# Fitting a nanobody to the strands of a Nudix domain

A glutamate projects from a β-strand of the target, a Nudix hydrolase domain-containing protein from Paraburkholderia. In the starting nanobody, two phenylalanines and an arginine of CDR2 gather around it. All structures and binding effects here are computed, and experiments might show otherwise.

Target sequence: MKERATVICRRDDTVLFVRHRIRWPLPGGAVRANESPRQCAHRELEEETSLVAVSSAYLWQFVGFNKRHHVFIVEIADSADPQPRNEIRSCRGFVPRDIETLLVSVPTRSILELASGRRGHAWHWTTQRPRKAGSHDEHLPWQ

Starting nanobody: QVQLQESGGGLVQAGGSLRLSCAASGNISSRDGMGWYRQAPGKEREFVAAIFRRGFTFYADSVKGRFTISRDNAKNTVYLQMNSLKPEDTAVYYCASGGPDYWGQGTQVTVSS

Computed backbone of the complex, before any changes:
């Protein structure tokens, strides 16, 4: 069974998404033969967005379409800004209400449904840390 | 390789408190977050709480405000303070680090009504 890692990267109330063409999946990709799912999560984040994970925590896994998906939440430096790399055309942070309207991949939709508690797993998007001084625009892309 | 040792489970009355501990040893990366998960009989294992090395915390909605996760980085130990316990908190609680391949053996928490 193929293994994949997916990253939830948060800053304040937003979650980072990437876009190749029209869909806005979460950062992620296939786990390589000599790497762990955590190593894959960190590598894919950097390869797609130029962001370096400072730390990460495992959330859960699920199986779909003959693949095992591992979901990690990651912390990045407070001042880090994403820069699209490789096949990625855009990187953008979205607040929860806007996430519901995103055109995403099926695995990403499944992850978001699990995170929202729609499949019996309740989840809040917020973590406890003081915000940086200045504006907090719920729709502002990370750039 | 990482080894995880959980402790602190037991039987407690509803409204009571317990504190779980998870000691991690072996090759623990400074980037490794640690977390707690639980599995009640007949249910899927579910996320409870996670803490990053820098102190950020993240909670499942069902336990927010009642449970507190904390970490002693010098000891590579994570704690879960569980207050206002309810019968629905009854489960085996698992500690994890580094992803799904590094689970503890679990500790039973039973909350009587």

Numbering is sequential along each chain and follows no antibody scheme. Residues belong to the nanobody unless identified as the target's. Each mutant is made from, and compared with, the best design so far, called the template.

## CDR2 and its neighbours

F52L+R54L changes two CDR2 residues. Phe52 lies against target Ser56, Ala57, Ile73, Val74 and Glu75, while Arg54 forms a salt bridge with that glutamate. For this mutant, predicted affinity improves, and it becomes the template.

Leu52 still reaches target Ser56, Ala57 and Glu75. Leu54 rests on target Val54 and Glu75, hydrogen-bonding to the latter through its backbone. The Arg53 backbone gains a bond to target Ser55, while framework Asp61 and Lys64 lose their contacts. The smaller side chains may together let the loop settle closer, outweighing the lost salt bridge.

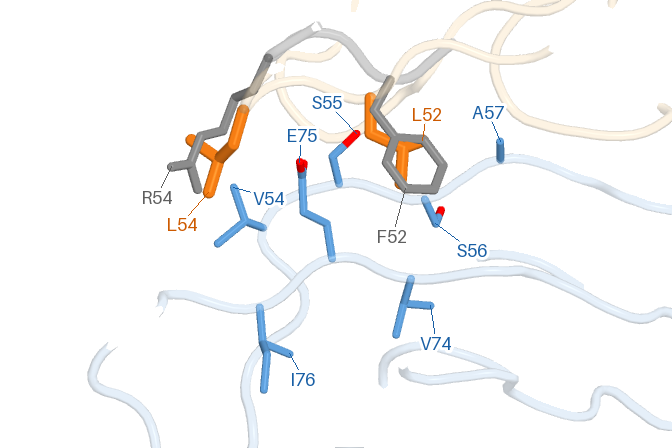
F52L+R54L is shown beside target Val54, Ser56 and Glu75, with old side chains gray, new ones orange and target residues blue. Throughout, dashed lines are the polar contacts of just the one model drawn; the description keeps to bonds found in a majority of the models.

L52I+R53F alters the leucine over target Ser56 and the arginine that touches target Val54 and bonds to target Ser55 and Glu75. The pair is expected to weaken binding greatly. No reliable pose emerges, perhaps because β-branching or a rigid ring distorts the loop.

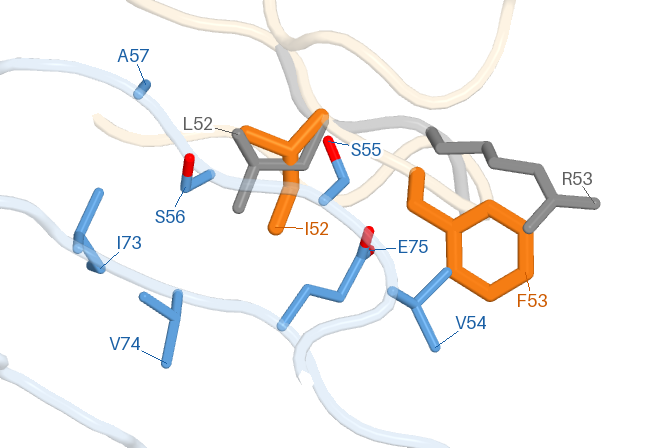
L52I+R53F is laid onto the template's pose near target Val54, Ser56 and Glu75.

In T57N+G98W, Thr57 only grazes target residues 126–128, while the backbone of CDR3 Gly98 bonds to target Arg38. In short, the prediction is much worse. The nanobody cannot be placed with confidence, and there may be no room for tryptophan.

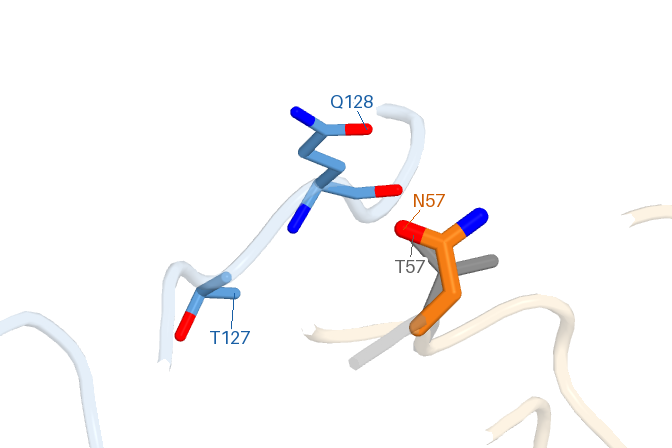
T57N appears beside target Thr127 and Gln128.

R53S+L54R replaces both CDR2 residues that lean on target Val54. Predicted affinity holds steady, and the template stays. Ser53 bonds to target Ser55, while Arg54 keeps the backbone bond to target Glu75, bonds to target Ile76 and pairs with target Asp78. These polar gains may offset the lost packing.

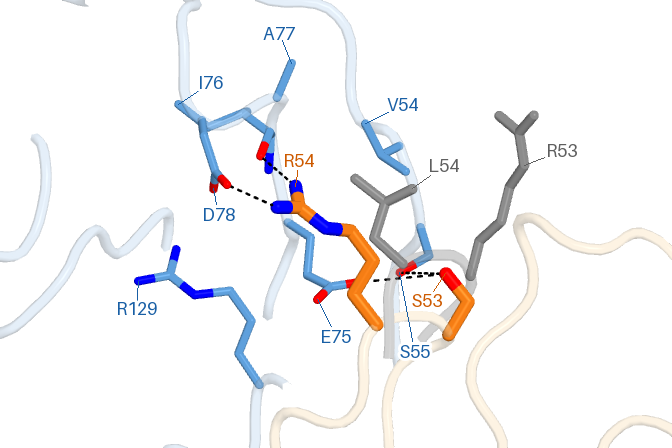
R53S+L54R is shown with target Ser55, Glu75 and Asp78.

## CDR1 and the flanks of CDR2

D32L+T57S removes the CDR1 aspartate paired with target Arg38 and trims the peripheral Thr57. The expectation is weaker binding. The pose becomes uncertain, with the lost salt bridge or the added greasy side chain as possible causes.

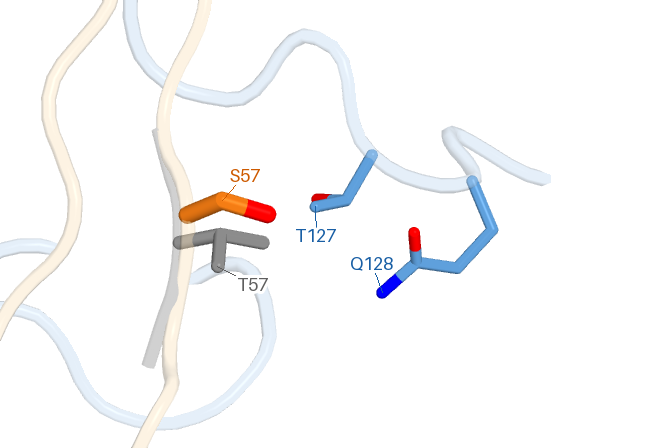
T57S is drawn near target Thr127 and Gln128.

T57E+F58H changes the same threonine and the phenylalanine resting on target Ile73. In a word, the prediction is neutral. Glu57 makes a backbone bond with target Gln128 and a salt bridge with target Arg131. His58 still touches target Ile73 and bonds to target Thr127. Such contacts may barely repay the cost of shedding water.

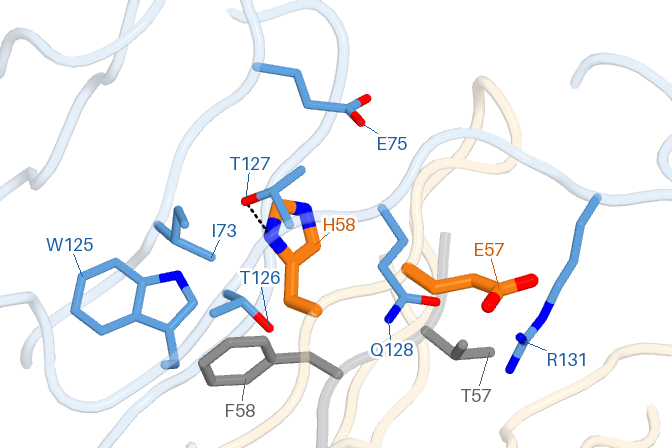
T57E+F58H appears with target Ile73, Thr127, Gln128 and Arg131.

S30K+G55L enlarges residues that merely brush target Val54 and Glu75, respectively. For this mutant, computed affinity declines. No convincing complex forms; the CDR2 turn may need the backbone freedom of glycine.

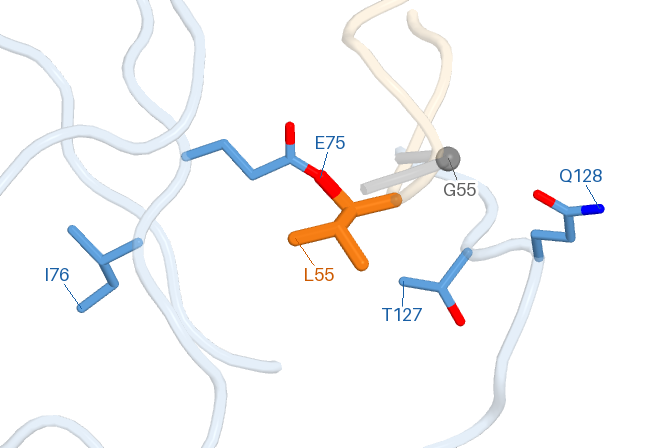
G55L is shown near target Glu75 and Ile76.

R31K+L52N replaces Arg31, which touches target His42 and bonds through its backbone to target Ser55 and Ser56, along with the leucine over that strand. Binding is expected to weaken sharply. No dependable pose remains, plausibly because polar asparagine cannot reproduce leucine's packing, though the lysine may contribute.

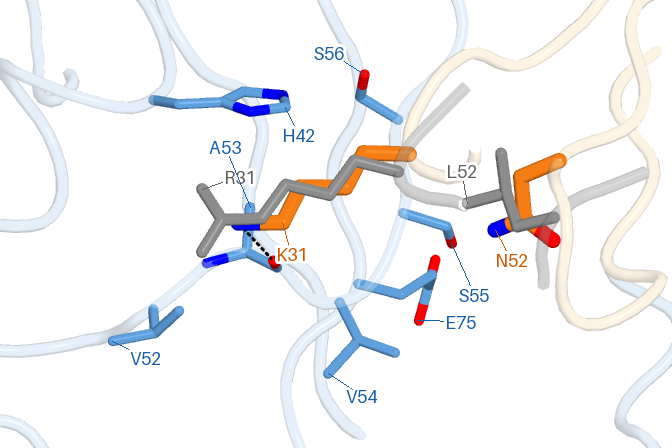
R31K+L52N is drawn with target His42, Ser55, Ser56 and Glu75.

L52P+F58I changes that leucine again, together with the ring on target Ile73. The computed verdict is worse. The binding mode is unresolved, and proline, which restricts the backbone and lacks an amide hydrogen, may misshape CDR2.

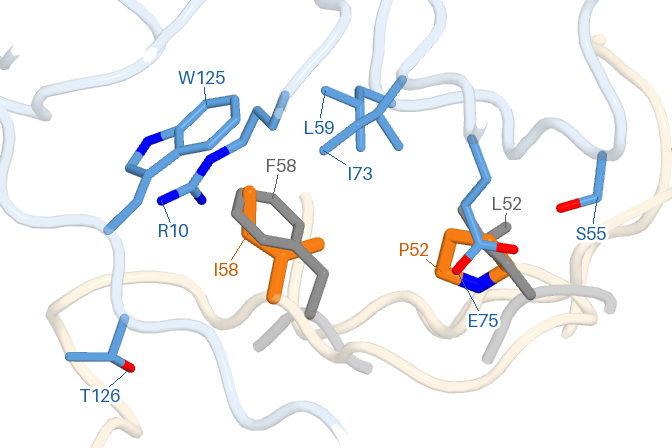
L52P+F58I appears beside target Arg10, Ile73 and Glu75.

A50R+Y59M alters the ends of CDR2, where Ala50 skims target Ala57 and Tyr59 skims target His124, Thr126 and Gln128. Predicted affinity falls steeply, leaving no trustworthy pose. Those faint contacts do not explain the loss, although arginine could crowd the interface.

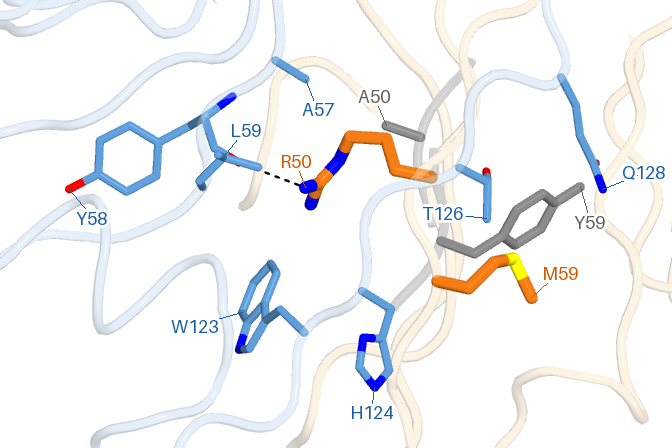
A50R+Y59M is shown with target Ala57, His124 and Thr126.

## The loops beside target Val54 and Ser55

R53G+L54R returns to the two side chains on target Val54. Binding is expected to stay about the same. Gly53 keeps the backbone bond to target Ser55, and Arg54 reproduces the leucine's contacts, suggesting that the Arg53 side chain is dispensable.

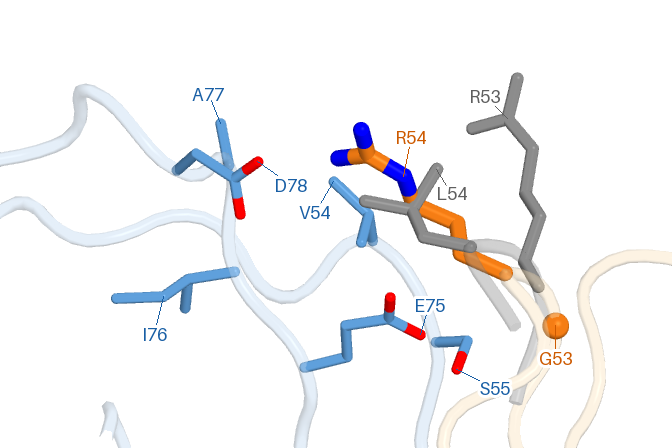
R53G+L54R is drawn near target Val54, Ser55 and Glu75.

R31I+L54R combines the same substitution at 54 with replacement of the arginine on target His42. The prediction, again, is neutral. Ile31 makes no lasting contact, but Asp32 now touches target Ser55 and bonds to the target Ser56 backbone. Arg54 pairs with target Asp78 while approaching the like-charged target Arg129. Gains and losses appear to cancel.

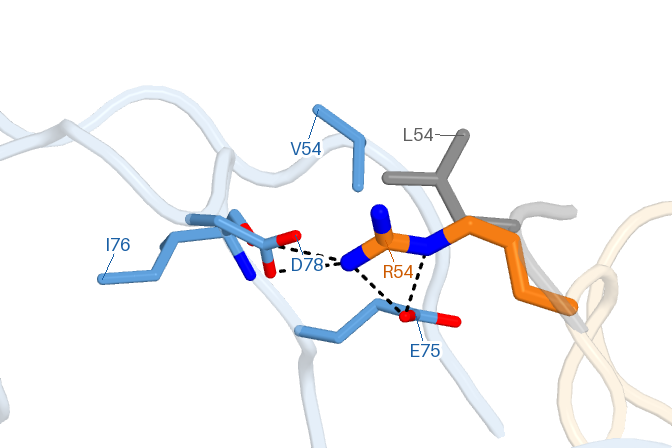
L54R appears with target Val54, Glu75 and Asp78.

## The three CDRs along the target's strands

F56A+P100L removes a CDR2 ring lying against target Arg10, Thr127 and Arg129, and replaces the CDR3 proline on target Tyr58. For this mutant, predicted affinity improves greatly, and both substitutions join the template.

The Ala56 backbone bonds to target Glu75. Leu100 still covers target Tyr58, and Gly98 gains a backbone-to-backbone bond with that tyrosine. Removing proline may free CDR3 to align with the strand, while alanine may let CDR2 close around the glutamate. Neither substitution is tested alone, so the credit cannot be divided.

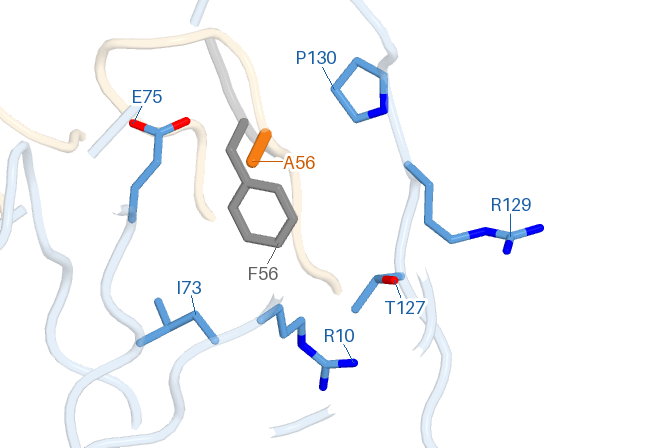
F56A is shown with target Arg10, Glu75, Thr127 and Arg129.

D32N+R53T neutralizes the partner of target Arg38 and shortens the side chain on target Val54. The expectation is essentially unchanged binding, so the template stays. Asn32 loses the salt bridge, while Thr53 keeps its backbone bonds and adds a bond to target Ser55. Either the bridge matters little or the new bond compensates.

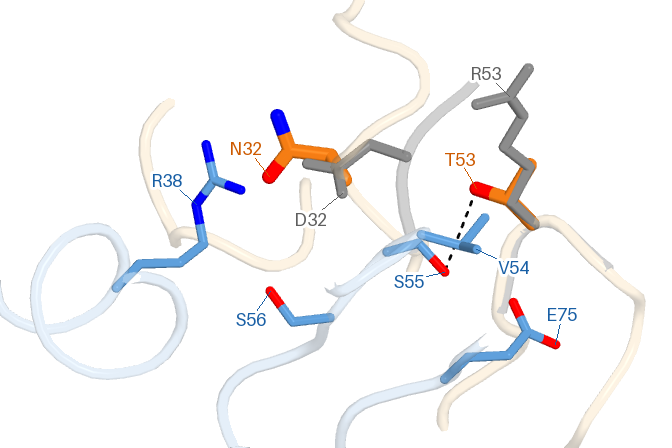
D32N+R53T is drawn beside target Arg38, Ser55 and Glu75.

G33P+L100I changes a CDR1 glycine lightly touching target Ser55 and Ser56, and the leucine on target Tyr58. The computed verdict is far worse. Pro33 meets target Ser56 and Ile100 retains the tyrosine contact, but the nanobody shifts, parting Asp32 from target Arg38 and Leu52 from target Ser56. Proline may act as a wedge.

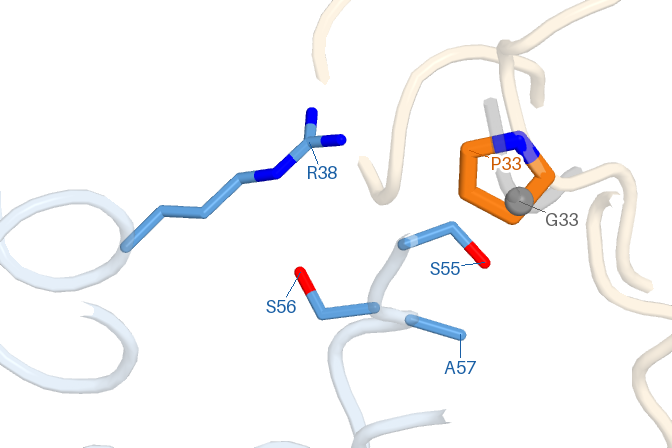
G33P appears near target Arg38, Ser55 and Ser56.

G55I+F58R replaces a glycine now bonded to target Glu75 and a ring lying on target Arg10 and Ile73. Predicted affinity declines sharply, with no credible pose. Isoleucine may strain the turn, and arginine may repel target Arg10.

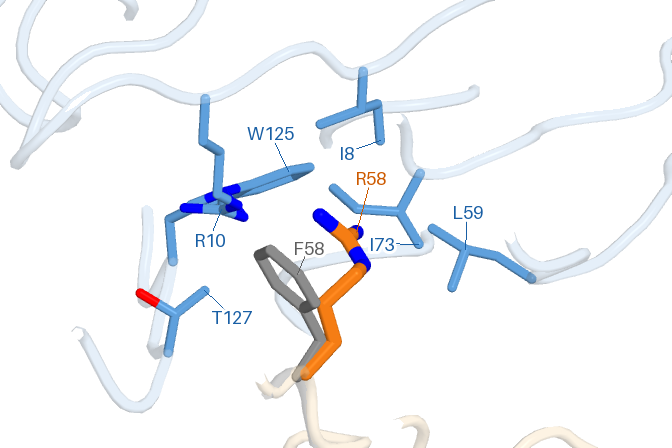
F58R is laid onto the template's pose near target Arg10 and Ile73.

G33M+Y59L alters the glycine beside target Ser55 and Ser56 and the tyrosine grazing target Thr126. Binding is expected to be much weaker, and no clear arrangement emerges. Crowding at 33 would fit the proline result too, but both mutants lacking Tyr59 also fare badly.

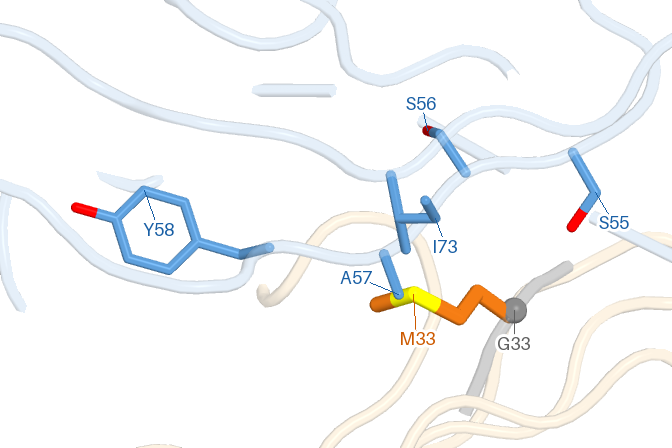
G33M is laid onto the template's pose beside target Ser55, Ser56 and Ala57.

## The whole interface

The best design carries F52L+R54L+F56A+P100L. It is predicted to bind far better than the starting nanobody, with moderate confidence in the modelled interface.

Final sequence: QVQLQESGGGLVQAGGSLRLSCAASGNISSRDGMGWYRQAPGKEREFVAAILRLGATFYADSVKGRFTISRDNAKNTVYLQMNSLKPEDTAVYYCASGGLDYWGQGTQVTVSS

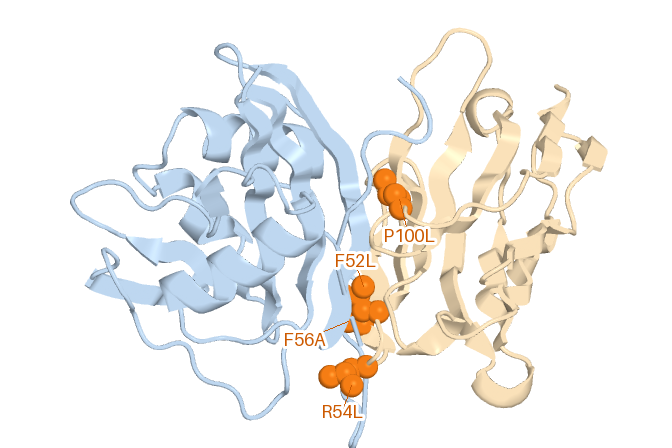
The final complex shows the target in pale blue, the nanobody in pale orange and the substituted side chains as orange spheres.

The predictions favor a binder that brings its backbone close to the target's strands. Residues 53–56 surround target Glu75 with backbone hydrogen bonds, and Gly98 pairs with target Tyr58. The favored combination has leucines at 52, 54 and 100 and alanine at 56. Aromatic residues complete the surface: Tyr37 on target Tyr58, Phe47 on target Leu59, and Phe58 on target Arg10 and Ile73.

In the combinations tried, the predictions tolerate aspartate or asparagine at 32, small residues at 53, arginine at 54 and histidine at 58, but extra salt bridges bring no net gain. They favor keeping glycine at 33, 55 and 98, along with Ala50 and Tyr59. They disfavor isoleucine, asparagine or proline at 52, leucine at 32, and isoleucine or arginine at 58, although each warning rests on paired substitutions.